Researcher: The target is a bacterial diguanylate cyclase (GGDEF) domain-containing protein.

Target sequence: MNDLQLDDFKTDENAAMVLLVDDQAMIGEAVRRGLSSEENIDFHFCADPHQAIAHAVRIKPTVILQDLVMPGLDGLSLVREYRNHPATRDIPIIVLSTKEDR

Starting nanobody, numbered sequentially rather than by an antibody scheme: QVQLVESGGGLVQAGGTLKLSCAASGSTRGIILEAWYRQAPGKQRELVASILVGGVPFYADSVKGRFTISKDNAENTLYLRMNSLKPEDTAVYYCKALQLRRGNAYDYWGQGTQVTVSS

Predicted starting complex, target first:
Amino acid sequence: MNDLQLDDFKTDENAAMVLLVDDQAMIGEAVRRGLSSEENIDFHFCADPHQAIAHAVRIKPTVILQDLVMPGLDGLSLVREYRNHPATRDIPIIVLSTKEDR
Amino acid sequence: QVQLVESGGGLVQAGGTLKLSCAASGSTRGIILEAWYRQAPGKQRELVASILVGGVPFYADSVKGRFTISKDNAENTLYLRMNSLKPEDTAVYYCKALQLRRGNAYDYWGQGTQVTVSS
Repeated sequence: MNDLQLDDFKTDENAAMVLLVDDQAMIGEAVRRGLSSEENIDFHFCADPHQAIAHAVRIKPTVILQDLVMPGLDGLSLVREYRNHPATRDIPIIVLSTKEDR
Repeated sequence: QVQLVESGGGLVQAGGTLKLSCAASGSTRGIILEAWYRQAPGKQRELVASILVGGVPFYADSVKGRFTISKDNAENTLYLRMNSLKPEDTAVYYCKALQLRRGNAYDYWGQGTQVTVSS
């Protein structure tokens, strides 16, 4: 009885979820538009690095795209926080090299 | 599966220009990030430039203002135009693609193309 209901819910397991952490909203909009034809990829944009861990815990992304150069926060510090949190420590993180100002 | 093939490397004098190409073939849906990396002899591989789906580019400090990454979606080809080349740009350049499919992430790499900048 119960096994039949569980089988009905398995289709969502294969969806991919991208979390982009970048303080520039136009980058989030460009990625969203570029993904619009990718029906099996969900997209979440986080502009506030101080909220990044909470978002990652909530949405459980397949991959985190992380900008290292953000105002007010060292992106490498945020990478360490992902690795310290049990819910996010195994999520792949892809670092983006953004060179606006050094 | 995705196959990446680089071309356009070679020998050039300092101050010169080269344009690298990376042709992608196979099942290319779901590619969300493409990049150029380079590795000089005895050094670790380093990111040179990347481009997100949607066309947003990122550059390492060492190449900003000199190199331009771009993508031709119709030809499934990633480019790196390298201007004002310096001897320290000498390396094997690799193309990379990140693909998301069925809840998983996959990295693909080309076999590399040599760039040599003589003084």

Modeller: Every structure and binding outcome here is a computed prediction, and none comes from an assay.

Researcher: The first candidate swaps R29S, I32V and L100W into the binder. Is binding increased, decreased or unchanged?

Modeller: Decreased, by prediction. The swaps remove a charge and trim a side chain in CDR1 while adding a large ring to CDR3. Neither design has a reliable placement on the target, so contacts cannot explain the drop.

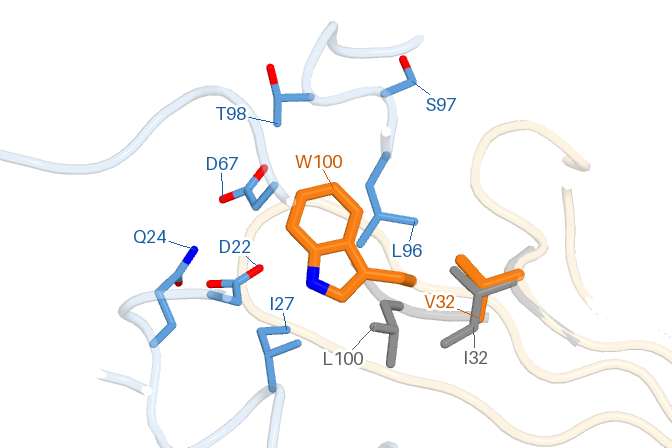
L100W and I32V near target Ile27, Asp67 and Leu96, with the old binder laid onto the new pose, old side chains gray, new ones orange and target residues blue. In every panel, a dashed line is a polar contact in that particular model; some don't hold up in repeat predictions, and the text doesn't count them.

Researcher: Following L52H, F58Y and Y59N, how does the binder compare with the running best?

Modeller: It is predicted to bind worse. These CDR2 positions all become more polar, but with the placement still uncertain, no single swap can be blamed. The start remains the running best.

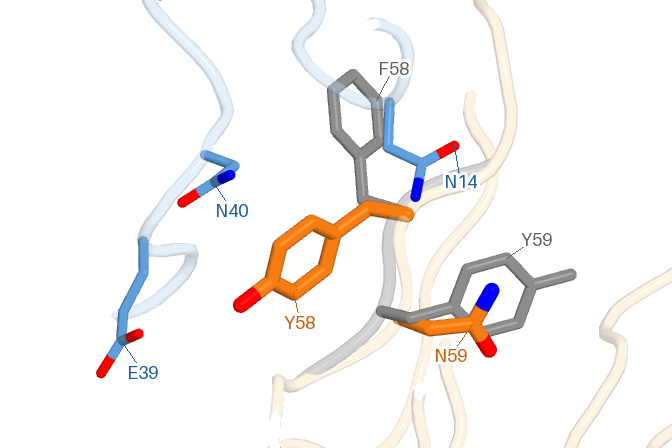
F58Y and Y59N near target Asn14, Glu39 and Asn40, with the old binder laid onto the new pose.

Researcher: Is binding lost with E34M, L100V and N104R?

Modeller: No, predicted binding improves, and all three carry forward. A credible pose emerges, with CDR3's Val100 against target Ala16, Ile41 and Val63, a nonpolar patch suited to a compact hydrophobic side chain. Binder Arg104 only grazes target Thr62, and Met34 in CDR1 makes no lasting contact. The credit belongs to the set.

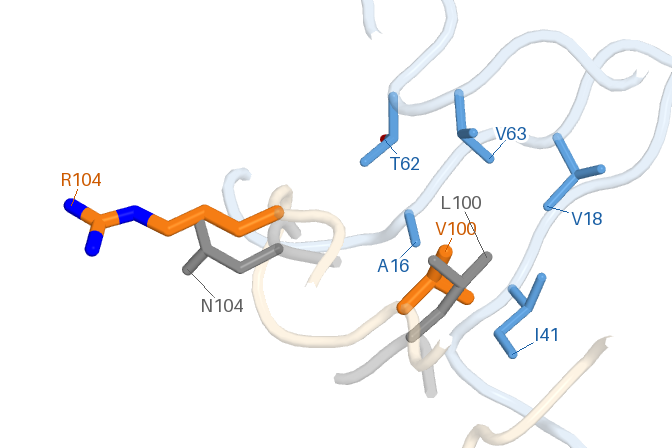
L100V and N104R beside target Ala16, Ile41, Thr62 and Val63.

Researcher: Is binding better after G30Y, L52I and V56F, or not?

Modeller: Not better. It is computed to be worse. In the running best, CDR1's Gly30 skims target Glu38 and Ile41, while in CDR2 Leu52 meets target Val31 and Leu96, and Val56 meets target Ile27. The candidate's pose is uncertain, perhaps because added rings or altered branching fit poorly.

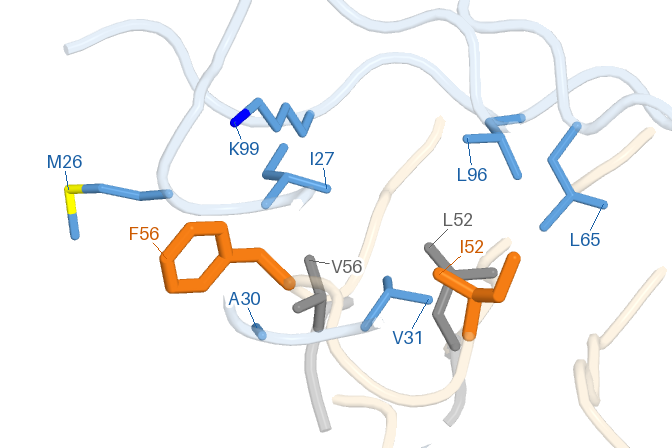
L52I and V56F near target Ile27, Val31 and Leu96, laid onto the earlier pose.

Researcher: I only have budget for variants that improve binding. Does L98I qualify?

Modeller: It qualifies. Predicted binding rises sharply, making this the running best. The CDR3 residue rests against target Ile94 both before and after, so the contacts alone don't explain the gain. Isoleucine branches nearer the backbone and may fit that strand more snugly or steady the loop.

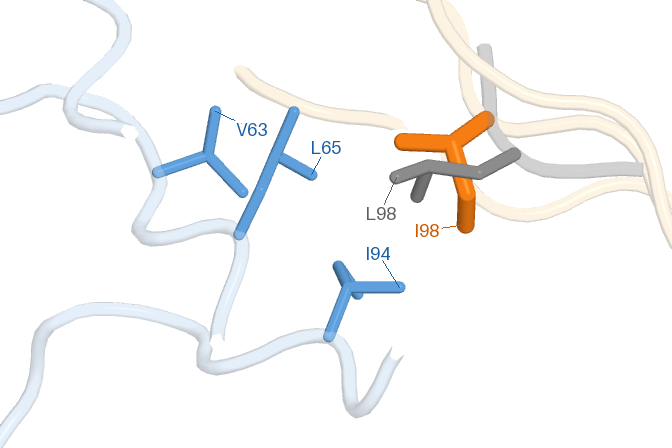
L98I beside target Val63, Leu65 and Ile94.

Researcher: How would you classify the effect of L52F, G54S and F58I?

Modeller: Greatly decreased binding, in the prediction. Beforehand, binder Leu52 lies against target Val31 and Leu96, Gly54 brushes target Ala30 and Gly34, and Phe58 covers target Ile27, Leu96 and Ser97. Reshaping this much of CDR2 leaves no dependable pose, and any of the swaps could contribute.

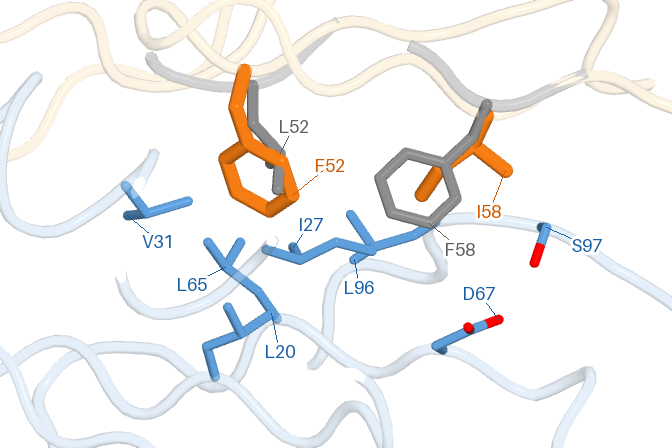
L52F and F58I near target Ile27, Val31 and Leu96, laid onto the earlier pose.

Researcher: With G103T, how does the candidate compare with the running best?

Modeller: It is expected to bind far worse. CDR3's Gly103 lightly touches target Asn14, Ala15, Ala16 and Thr62, and with threonine the placement becomes doubtful. The loop may need glycine's small size or backbone freedom.

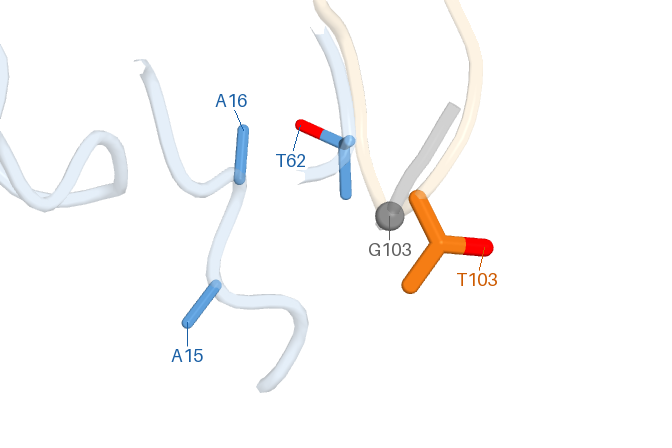
G103T beside target Ala15, Ala16 and Thr62.

Researcher: Is binding lost with L52F alone?

Modeller: Yes, predicted binding declines steeply. Leucine fits between Val31 on a target helix and Leu96 on a target loop, whereas phenylalanine gives no trustworthy pose. Both are hydrophobic, so shape probably matters here. This swap is damaging even without its earlier companions.

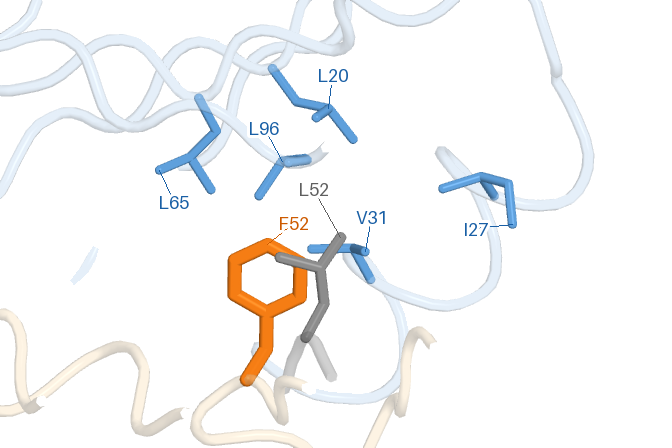
L52F beside target Leu20, Val31 and Leu96.

Researcher: Is binding better after G30N, or not?

Modeller: No, it is modelled as far worse. In the running best, the backbone of binder Gly30 hydrogen-bonds to target Glu38. With asparagine the pose is unresolved, possibly because a side chain disturbs the CDR1 geometry behind that bond.

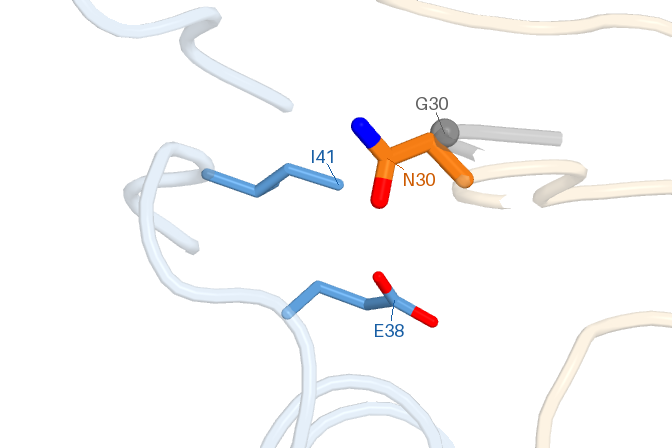
G30N beside target Glu38 and Ile41.

Researcher: Does G103P qualify as an improvement?

Modeller: It doesn't. Predicted binding goes far down. Glycine's light contact with target Asn14 through Ala16 and Thr62 gives way to an uncertain placement. Proline restricts the backbone and lacks an amide hydrogen, and its result again suggests that this loop depends on glycine.

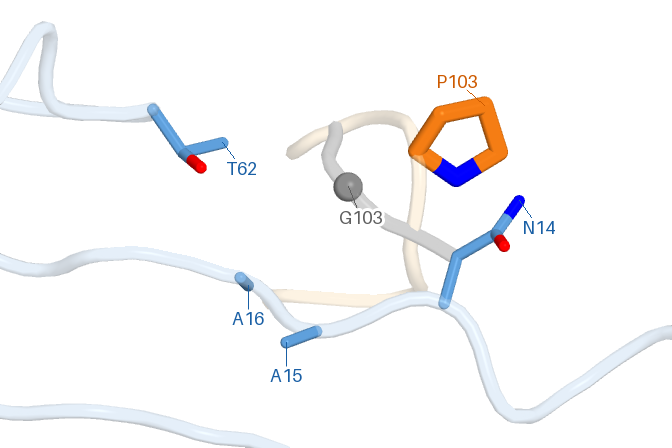
G103P near target Asn14, Ala15, Ala16 and Thr62, laid onto the earlier pose.

Researcher: Does D107E leave binding increased, decreased or unchanged?

Modeller: Increased, by prediction, so it joins the running best. This CDR3 swap keeps the negative charge and lengthens the side chain by one carbon. Neither residue has a persistent target contact, so the contacts offer no explanation.

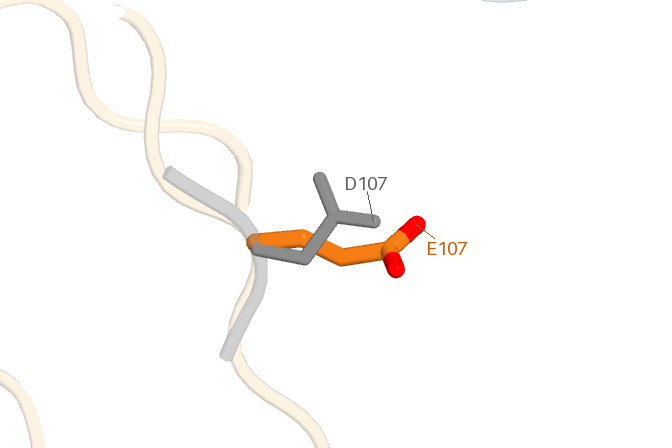
D107E, with no target residue close enough to be drawn.

Researcher: Following I31V, I98L and R101I, how does the binder compare?

Modeller: It is predicted to bind far worse, with no settled pose. Binder Ile31 and Arg101 have no stable target partners beforehand, while Ile98 meets target Ile94. Undoing the favorable L98I is the natural suspect, though this candidate doesn't isolate it.

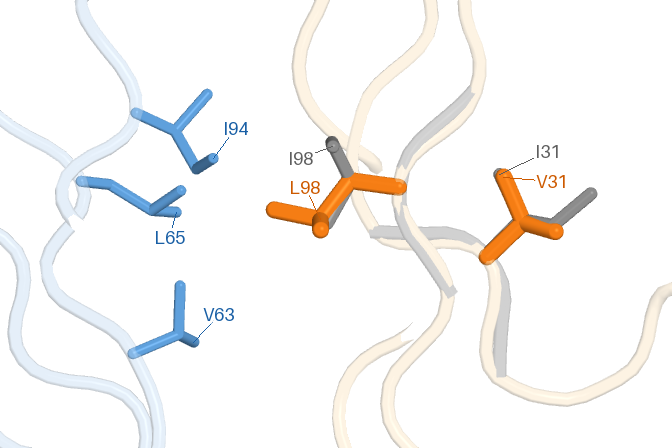
I98L and I31V, laid onto the earlier pose, with target Val63, Leu65 and Ile94.

Researcher: Is binding lost with G54S, F58V and I98L?

Modeller: Yes, computed binding falls heavily, and the placement becomes unreliable. Serine adds bulk where binder Gly54 skims the target helix, valine probably cannot span target Ile27, Leu96 and Ser97 as Phe58 does, and leucine returns to the position facing target Ile94. Their shares cannot be separated.

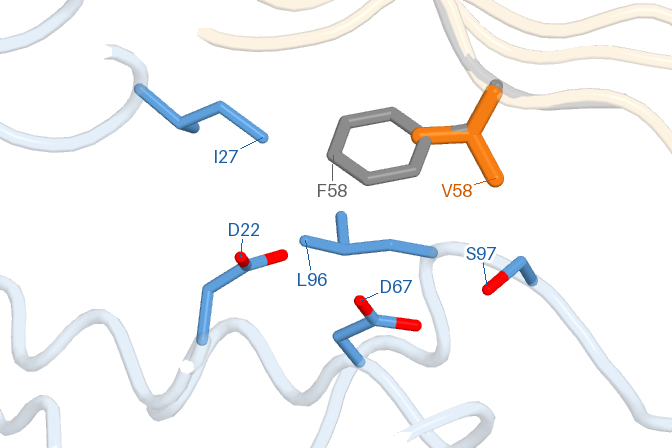
F58V near target Ile27, Leu96 and Ser97, laid onto the earlier pose.

Researcher: Is binding better after I32Y, S50G and V53L, or not?

Modeller: No, it is predicted to be far worse, without a clear pose. Beforehand, binder Ile32 sits against target Val18 and Leu65, Ser50 hydrogen-bonds to the backbone of target Leu96, and Val53 meets target Gly34 and Leu35. Glycine removes the serine hydroxyl, and the larger residues may crowd their nonpolar sites.

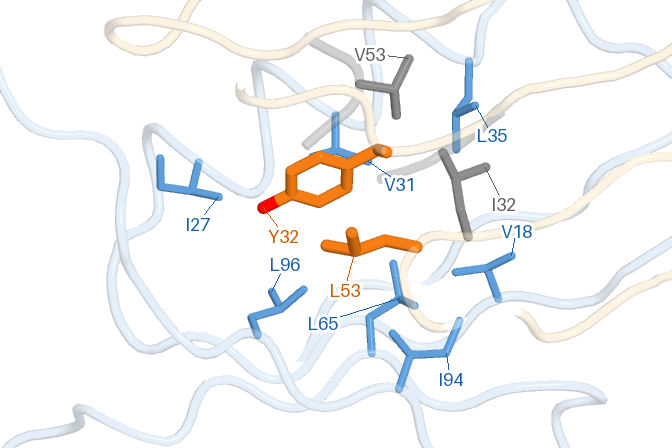
I32Y and V53L beside target Val18, Leu35 and Leu65.

Researcher: If I only pay for improvements, does I31V alone qualify?

Modeller: It doesn't. Predicted binding is about flat, so Ile31 stays. Neither side chain at this CDR1 position holds a target contact. That suggests the earlier drop with I31V, I98L and R101I comes mainly from one or both of the other swaps.

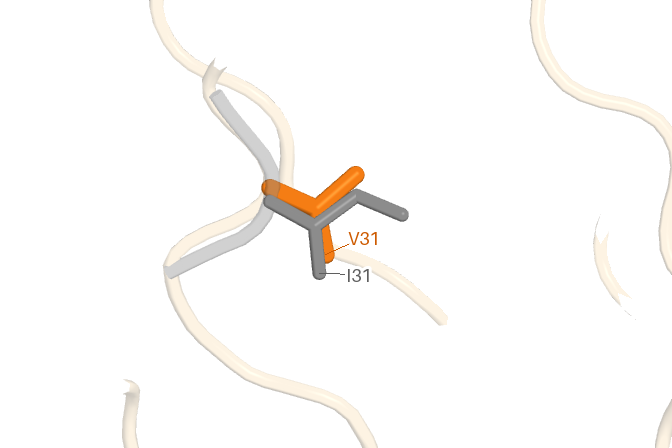
I31V, with no target residue close enough to be drawn.

Researcher: How would you classify R29Q, L52W and I98M?

Modeller: As a large decrease in predicted binding, with the pose in doubt. Binder Arg29 forms a salt bridge with target Glu38, which neutral glutamine cannot keep. Tryptophan may overfill the space by target Val31 and Leu96, and methionine replaces the branched residue against target Ile94. Each is a plausible cost.

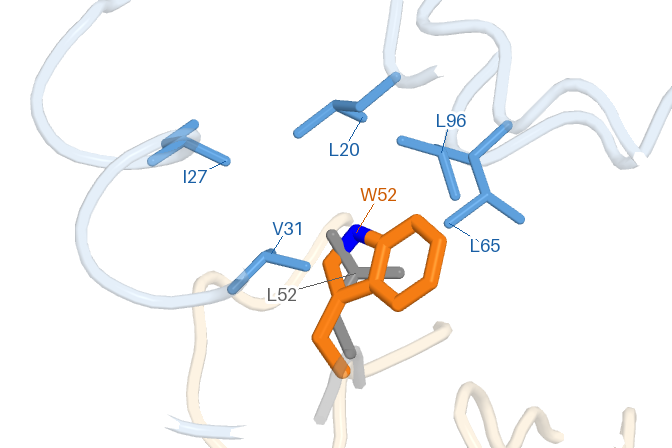
L52W near target Leu20, Val31 and Leu96, laid onto the earlier pose.

Researcher: Following G103L, how does the binder compare with the running best?

Modeller: It is expected to bind far worse. Binder Gly103 now has a backbone-to-backbone hydrogen bond with target Asn14, whereas leucine only brushes target Glu13, Asn14, Ala15 and Thr62. Binder Arg102 gains a backbone bond to target Ala16, but Val100 loses its contact with target Ile41. The loop seems to rearrange around the added side chain, at a net cost.

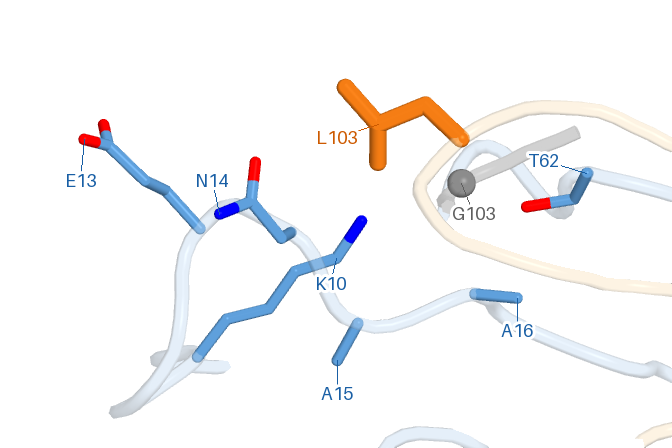
G103L beside target Glu13, Asn14, Ala15 and Thr62.

Researcher: Is binding lost with G54F, F58H and G103F?

Modeller: Yes, modelled binding declines greatly, and no convincing pose remains. Large rings replace glycines lying close to the target's Ala30 and Asn14, while histidine brings polarity to the position covering target Ile27 and Leu96. Crowding and poorer hydrophobic contact could both contribute.

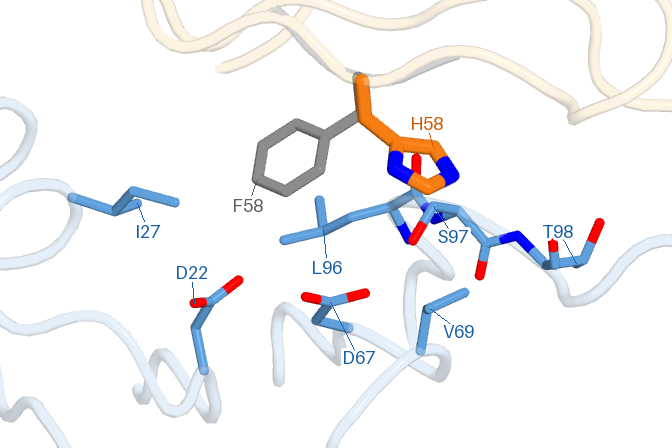
F58H near target Ile27, Leu96 and Ser97, laid onto the earlier pose.

Researcher: Is binding better after I32L, V53Y and R102A, or not?

Modeller: No, the prediction is far worse, and the binder sits differently. Its residue 32 keeps target Val18 but trades Leu65 for Leu35, Val63 and Ile94. Residue 53 moves from target Gly34 and Leu35 to Val63, Pro92 and Ile94. Residue 102 goes from grazing target Asn14 to grazing Ser97, Thr98 and Asp101. The new contacts apparently don't make up for the original fit.

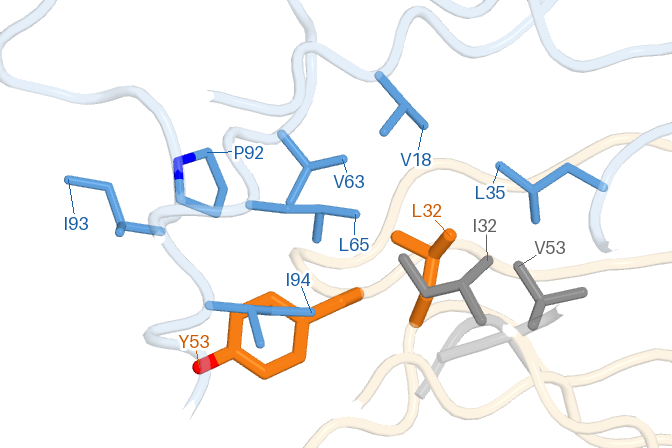
I32L and V53Y beside target Val18, Leu35, Val63, Pro92 and Ile94.

Researcher: Which design is best overall?

Modeller: The one carrying E34M, L98I, L100V, N104R and D107E. It is predicted to bind far better than the start, with a confidently modelled interface.

Final sequence: QVQLVESGGGLVQAGGTLKLSCAASGSTRGIILMAWYRQAPGKQRELVASILVGGVPFYADSVKGRFTISKDNAENTLYLRMNSLKPEDTAVYYCKAIQVRRGRAYEYWGQGTQVTVSS

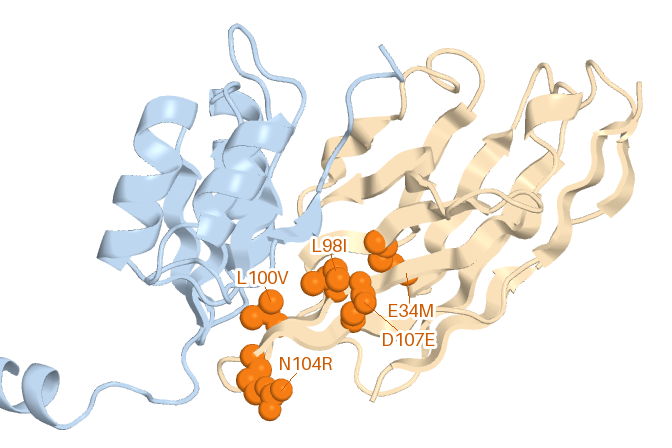
The whole final complex, with the target pale blue, the binder pale orange and side chains that differ from the start as orange spheres.

Researcher: What does this target want from a binder?

Modeller: The predictions favor closely fitted hydrophobic side chains. Binder Ile32, Ile98 and Val100 cover the target's strands at Val18, Leu65, Ile94 and Ile41. Binder Leu52, Val53, Val56 and Phe58 cover its helical face from Ile27 to Leu35, along with Leu96. Single swaps show that shape counts: isoleucine beats leucine at 98, and leucine beats phenylalanine at 52.

Around that core, binder Arg29 and the Gly30 backbone engage target Glu38, Ser50 bonds to target Leu96, and Gly103 bonds to target Asn14. The predictions favor glycine at 30 and 103, and glutamate over aspartate at 107, although that residue has no steady contact. They argue against adding side chains at those glycines or putting a ring at 52. With less certainty, because those swaps come in groups, they also discourage enlarging 32 or 53, replacing Phe58, or removing Arg29's charge or Ser50's hydroxyl.